The target is an HTH LytTR-type domain-containing protein from a Flavobacteriales bacterium.

Target sequence: MPEQANKLEQKPQAMRTDTNGGNKERILIKANYQLVPVNLDEILFIKALSDYVIIKTTTGKYITLSTMKDMVSSLPENVFVRSHRSFIVNLDKVSAVKGSTIEIRDSEMRFSVPIGRAYKKDFKASLNAA

Starting nanobody, numbered sequentially along its chain: QVQLVESGGGLVQAGGSLRLSCAASGFTYPVWRMEWYRQAPGKEREGVASIRARGHGTRYADSVKGRFTISRDNAKNTVYLQMNSLKPEDTAVYYCNVIVLVGGDYTENYWGQGTQVTVSA

Predicted starting complex, target first:
């Protein structure tokens, strides 16, 4: 990480306005030259795409300039966990774990997301933690 | 052997409340998640509420948000569903689902027998 902080800081623009039971937690991302609020409870997983990440939600997808490291650090750590060099998963959307494959389900949508070898120990620890 | 015993169902008037309990015993693997599902006649079983083992990751179906509260007592291995402001549409058999991590590598589901909730107009 030899980045100069004042020159190369590329962070997701996470803005949470949550209140327990009242408002949904959201993250603000830059997409299509606009700041777009994305509800955290709609996010299924996040996937790397070159210099961008794809945020896959129940209603579609968003593409924003970010590293996986910056993206995961902007999200609640007890909910969003990195499973692979190219994937972050929403633990609340995980329906099953089978070896090195995570099944994610929300209503009619079903996806399989890998657990990378280097991530398996920490991912399993996150599954066991609250 | 694993046993799940639901209780707390019954007949209640619209606007009323019920508290469901699911007592779990016999698990040899760590519990990861406990959930409530329901199934109305002629419909598919649907998720109602879910809670992770530490009580931080709760999730609710949109139709029950603000009215139902899931909770658990880890010392008793029991999950609860407090159902307030009940509507006739909440009429269903409610099922407890306990999900464990087997060997740390995969999940298994255990289901209770169900408890009937009937909400009269």
């Amino acid at each position: 990480m030899p980045e100069q902080a004042n020159k190369l800081e590329q962070k997701p623009q996470a803005m949470r306005t949550d209140t327990n039971g009242g408002n949904k937690e959201r993250i603000l991302i830059k997409a299509n030259y606009q700041l777009v609020p994305v509800n955290l409870d709609e996010i299924l997983f996040i996937k790397a795409l070159s210099d961008y990440v794809i945020i896959k939600t129940t209603t579609g997808k968003y593409i924003t300039l970010s590293t996986m490291k910056d993206m995961v650090s902007s999200l609640p750590e007890n909910v969003f966990v990195r499973s692979h060099r190219s994937f972050i998963v929403n633990l609340d959307k995980v329906s099953a774990v089978k070896g090195s494959t995570i099944e994610i389900r929300d209503s009619e949508m079903r996806f399989s997301v890998p657990i990378g070898r280097a991530y398996k120990k920490d991912f399993k620890a996150s599954l066991n933690a609250a | 052997q694993v046993q799940l015993v639901e209780s707390g169902g019954g007949l209640v008037q619209a606007g009323g409340s019920l508290r469901l309990s699911c007592a779990a015993s016999g698990f040899t693997y760590p519990v990861w998640r406990m959930e409530w599902y329901r199934q109305a006649p002629g419909k598919e079983r649907e998720g109602v509420a879910s809670i992770r083992a530490r009580g931080h990751g709760t999730r609710y179906a949109d139709s029950v948000k603000g009215r139902f509260t899931i909770s658990r007592d880890n010392a008793k291995n029991t999950v609860y569903l407090q159902m307030n402001s009940l509507k006739p549409e909440d009429t269903a058999v409610y099922y407890c689902n306990v999900i464990v991590l087997v060997g740390g590598d995969y999940t298994e589901n255990y289901w209770g027998q169900g408890t009937q909730v009937t909400v009269s107009a």

All structures and changes in binding described here are computed predictions, and none has been checked by experiment.

What happens when the nanobody takes R54N in CDR2 and L101I in CDR3, where Arg54 rests against target Ala130 and Leu101 against target Leu127 and Asn128? Predicted binding is about unchanged, and the starting design remains the parent. The model cannot place this variant reliably, so its contacts offer no explanation.

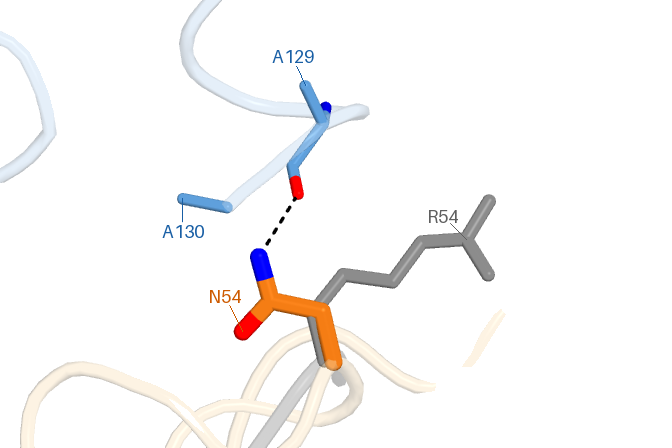
R54N near target Ala129 and Ala130, with the old side chain gray, the new one orange and target residues blue. Each close-up shows one of several predicted models, with close polar atoms joined by dashes; the text follows the consensus of the predictions, so the two can differ.

What does D105I do in CDR3, where Asp105 forms a salt bridge with target Lys124? It is predicted to strengthen binding greatly, and this design becomes the parent. Ile105 packs against target Lys120, Phe123, Lys124 and Leu127. Nearby, the backbones of binder Gly103 and Gly104 gain hydrogen bonds to target Lys124 and Asn128, and binder Tyr106 reaches target Val97. Lysine stems are nonpolar, so covering this largely greasy helix surface probably repays more than an exposed charge pair did.

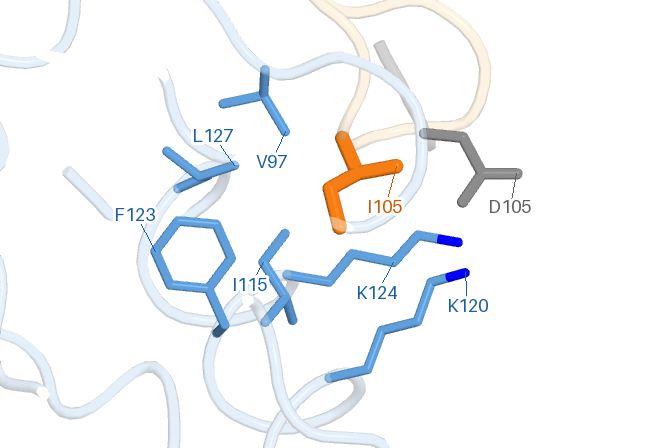
D105I with target Lys120, Phe123, Lys124 and Leu127.

How does I105T fare, given that Ile105 touches those four helix residues? The design is far less likely to bind, by the model. Thr105 keeps only target Lys124, and binder Tyr106 loses target Val97, although binder Leu101 regains target Asn128. Threonine is branched like isoleucine, but probably too short and polar to cover the same surface.

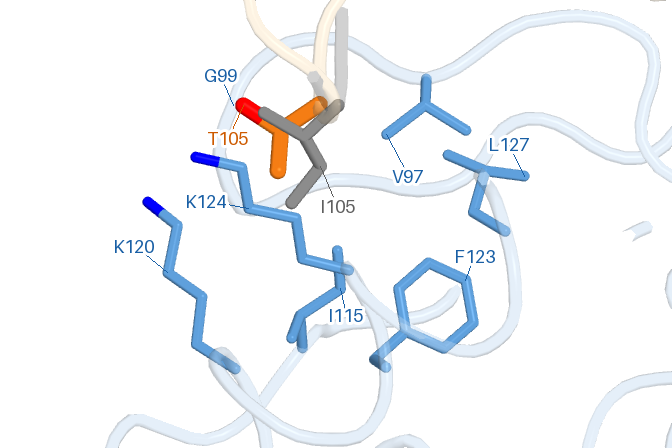
I105T with target Lys120, Phe123, Lys124 and Leu127.

What follows from Y106F, which removes the hydroxyl from a CDR3 ring lying against target Val97, Lys98 and Gly99? Predicted binding holds about level, and the parent stays. Phe106 keeps Lys98 and Gly99 but not Val97, suggesting that the hydroxyl contributes little.

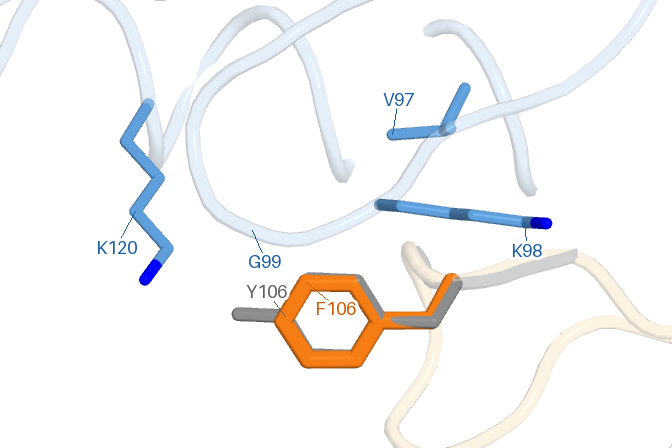
Y106F with target Val97, Lys98 and Gly99.

What is the effect of G55I with T107W? In CDR2, Gly55 has no stable target contact, while CDR3's Thr107 packs against target Ala96 and Val97 and hydrogen-bonds to the Val97 backbone. The pair is predicted to weaken binding sharply, and no dependable pose emerges. Tryptophan may disrupt the close pairing with the target strand, but Ile55 could also be responsible.

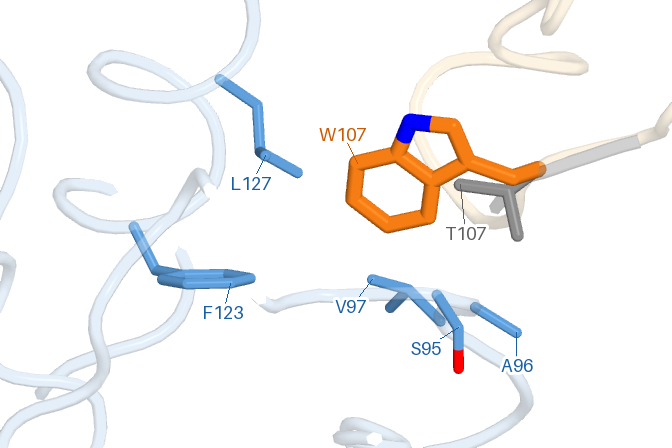
T107W laid onto the parent's pose, with target Ser95, Ala96 and Val97.

What comes of G104E in CDR3, where the Gly104 backbone hydrogen-bonds to target Asn128? By the model, binding becomes much less likely. The variant has no well-defined placement, so the cause is uncertain, but a long, charged side chain may fit poorly where the loop approaches the helix.

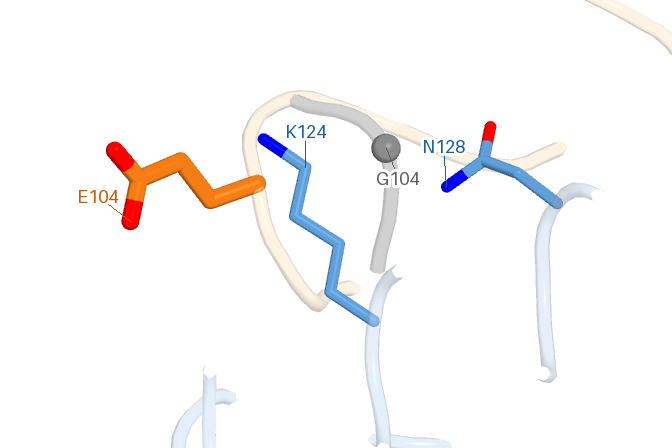
G104E with target Lys124 and Asn128.

How do R52I and G55A play out in CDR2? Gly55 has no lasting contact, whereas Arg52 forms a salt bridge with target Asp92, hydrogen-bonds to the backbones of target Asn78 and Ala130, and packs against target Leu91 and Ala130. Together they are predicted to weaken binding greatly. Ile52 only grazes Leu91 and Asp92, Ala55 finds no partner, and binder Ile105 and Tyr106 lose some packing. Losing the polar bonds at position 52 is a plausible cause, though neither substitution is tested alone.

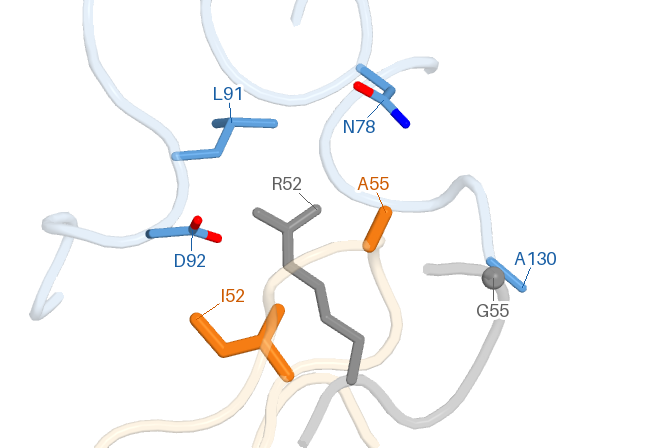
R52I and G55A with target Asn78, Leu91, Asp92 and Ala130.

Where does V102A lead, at a CDR3 position with no regular target contact? This design is less likely to bind, by the model. Ala102 also stays clear of the target, yet binder Ile105 loses target Phe123 and binder Tyr106 loses target Val97, while binder Leu101 picks up target Asn128. Valine may help hold the loop in shape.

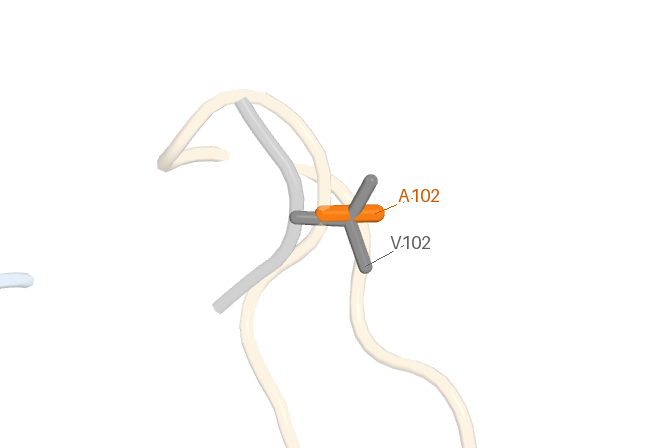
V102A, with no target residue close enough to be drawn.

What about I105V, which trims one carbon from the side chain touching target Lys120, Phe123, Lys124 and Leu127? The model predicts much weaker binding and cannot settle on a pose. Taken with the threonine result, this suggests that nonpolar character is insufficient in this parent and that isoleucine's reach matters too.

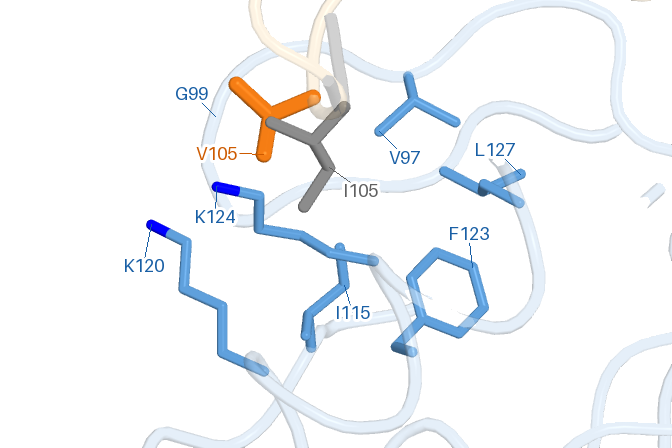
I105V with target Lys120, Phe123, Lys124 and Leu127.

What does L101I do alone, now that Leu101 leans on target Leu127? It is predicted to weaken binding substantially. Ile101 touches both Leu127 and Asn128, but binder Ile105, Tyr106 and Thr107 lose target Leu127, Val97 and Ala96, respectively. Branching next to the backbone may displace the loop. The earlier neutral result included R54N and a parent that lacked Ile105, so it may have hidden this cost.

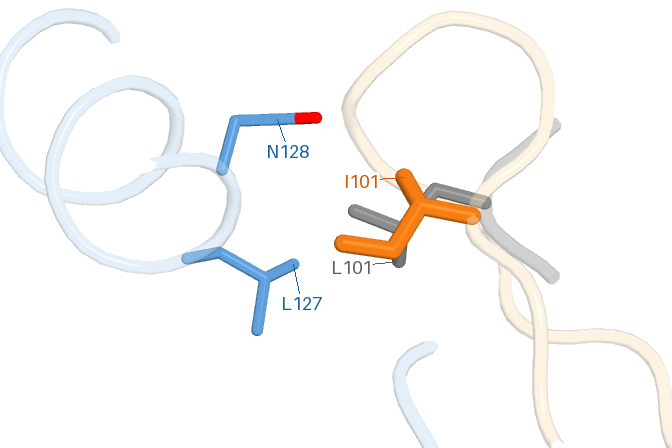
L101I with target Leu127 and Asn128.

How does the model judge Y29S with R52Y? CDR1's Tyr29 makes no consistent contact, while Arg52 engages target Asn78, Leu91, Asp92 and Ala130. The design is more likely to bind, by the model, and becomes the parent. Ser29 remains unengaged. Tyr52 hydrogen-bonds to the target's Asp92 side chain and Leu91 and Asp92 backbones, and packs against Ala130. Binder His56 gains target Asn78, and framework Asp62 forms a salt bridge with target Lys24, though it also nears the like-charged target Asp41.

Tyrosine's mix of ring and hydroxyl may suit this site, but the credit belongs to the pair. Binder Ile105 meanwhile loses target Lys120, Phe123 and Leu127, so those contacts are not indispensable.

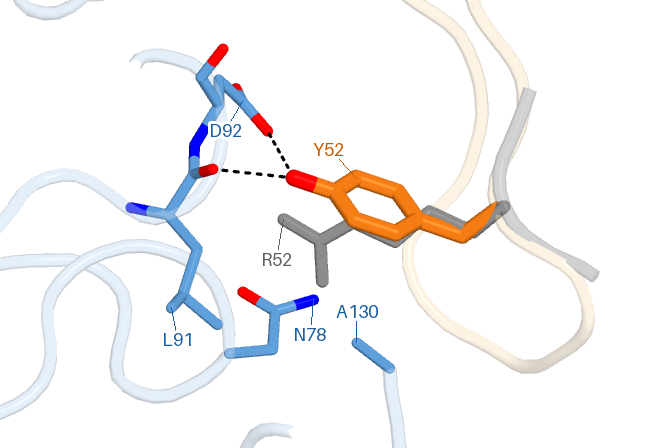
R52Y with target Asn78, Leu91, Asp92 and Ala130.

What results from R54K with N109T, where Arg54 shares a backbone hydrogen bond with target Ala130 and CDR3's Asn109 just brushes target Ser95? The pair is predicted to strengthen binding, and both substitutions carry forward into a new parent. Lys54 keeps that bond, adds one to the target's Asn128 backbone and packs against Ala129 and Ala130. Thr109 still only skims Ser95. A closer fit around the helix end may explain the gain, although the two effects cannot be separated.

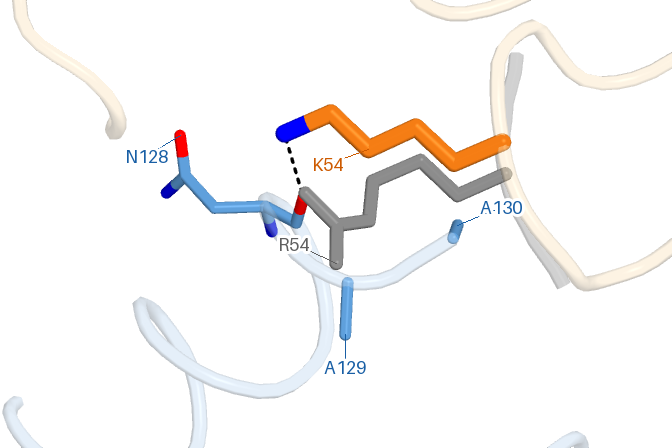
R54K with target Asn128, Ala129 and Ala130.

What happens with Y52R and Y106P, when Tyr52 bonds to target Leu91 and Asp92 and Tyr106 lies against target Lys98 and Gly99? The design is far less likely to bind, by the model, and has no trustworthy pose. Earlier parents accommodate Arg52, so suspicion falls on proline, which removes the aromatic ring and constrains the backbone beside binder Thr107. Reversing position 52 may also contribute.

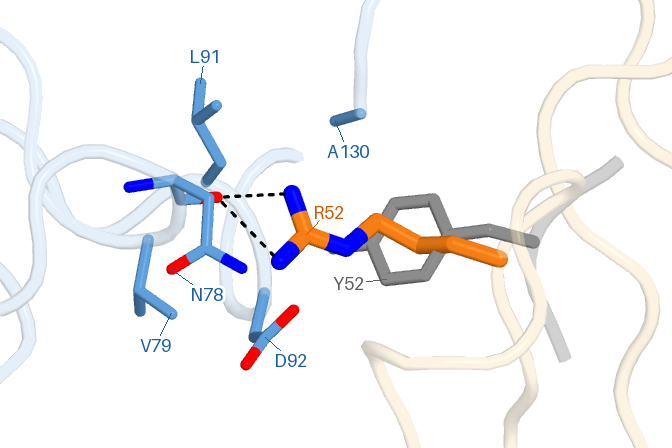
Y52R with target Asn78, Leu91, Asp92 and Ala130.

How does G104S compare with the parent, whose Gly104 backbone bonds to target Asn128? Predicted binding is essentially the same, and the parent is kept. The pose shifts, with Ser104 against target Lys124 and binder Ile105 reaching target Ile115. A small, neutral side chain seems tolerable here, unlike glutamate in an earlier parent.

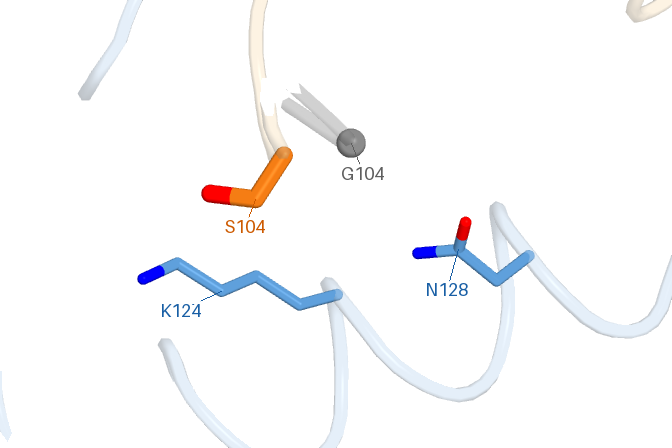
G104S with target Lys124 and Asn128.

What do Y52E and G55R do, with Tyr52 bonded to target Leu91 and Asp92 and Gly55 now sharing a backbone hydrogen bond with target Ala130? They are predicted to weaken binding. Glu52 still touches Ala130 but loses the hydrogen bonds and sets a negative charge beside Asp92. Arg55 keeps the backbone bond, packs against target Asn78 and Ala130, and bonds to the Asn78 backbone. The lost bonds and repulsion probably outweigh these additions, though the substitutions are only tested together.

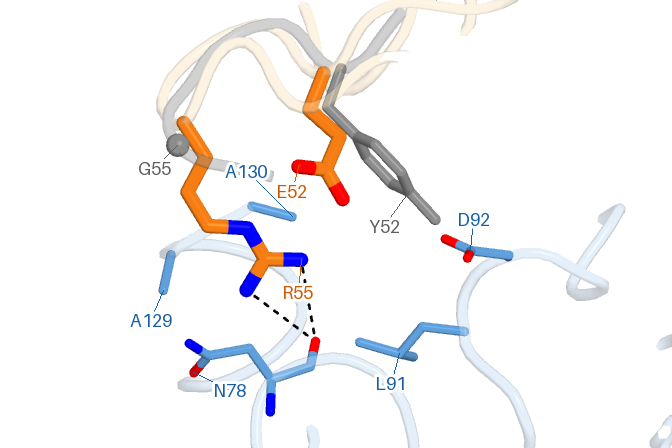
Y52E and G55R with target Asn78, Leu91, Asp92 and Ala130.

The best design carries Y29S, R52Y, R54K, D105I and N109T. It is far more likely to bind than the starting nanobody, by the model, and its interface is predicted with confidence.

Final sequence: QVQLVESGGGLVQAGGSLRLSCAASGFTSPVWRMEWYRQAPGKEREGVASIYAKGHGTRYADSVKGRFTISRDNAKNTVYLQMNSLKPEDTAVYYCNVIVLVGGIYTETYWGQGTQVTVSA

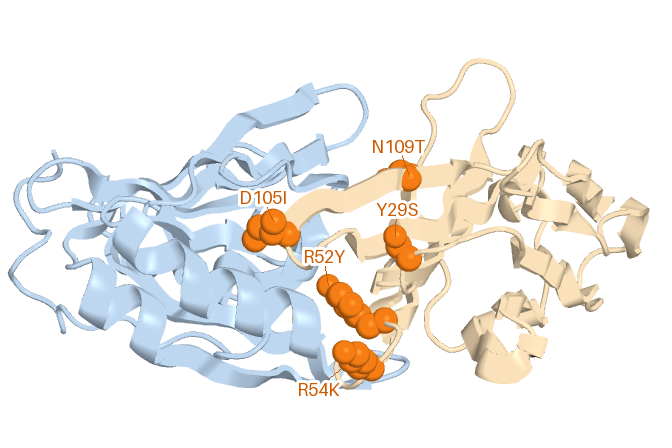
The final complex, with the target pale blue, the binder pale orange and side chains that differ from the start as orange spheres.

The predictions favor a CDR3 that bridges the target's strand and helix. That means Leu101 against target Leu127 and Asn128, an aromatic ring at 106 over target Lys98 and Gly99, and Thr107 paired with target Val97. Isoleucine is the favored residue at 105, where it ends up against target Gly99 and Lys124, supported by Val102 and a small, neutral residue at 104.

In CDR2, they favor a hydrogen-bond donor at 52, with tyrosine in the best design, facing target Leu91 and Asp92, while Lys54, Gly55 and His56 gather around target Ala130. Binder Trp32 against target Val94 and Leu127, Arg33 bonded to the target backbone, and Arg59 paired with target Asp92 also contribute contacts, though none is varied.

The predictions argue against shorter or polar residues at 105, isoleucine at 101, alanine at 102 and glutamate at 104. With less certainty, because each comes with a second substitution, they also disfavor isoleucine or glutamate at 52, proline at 106 and tryptophan at 107.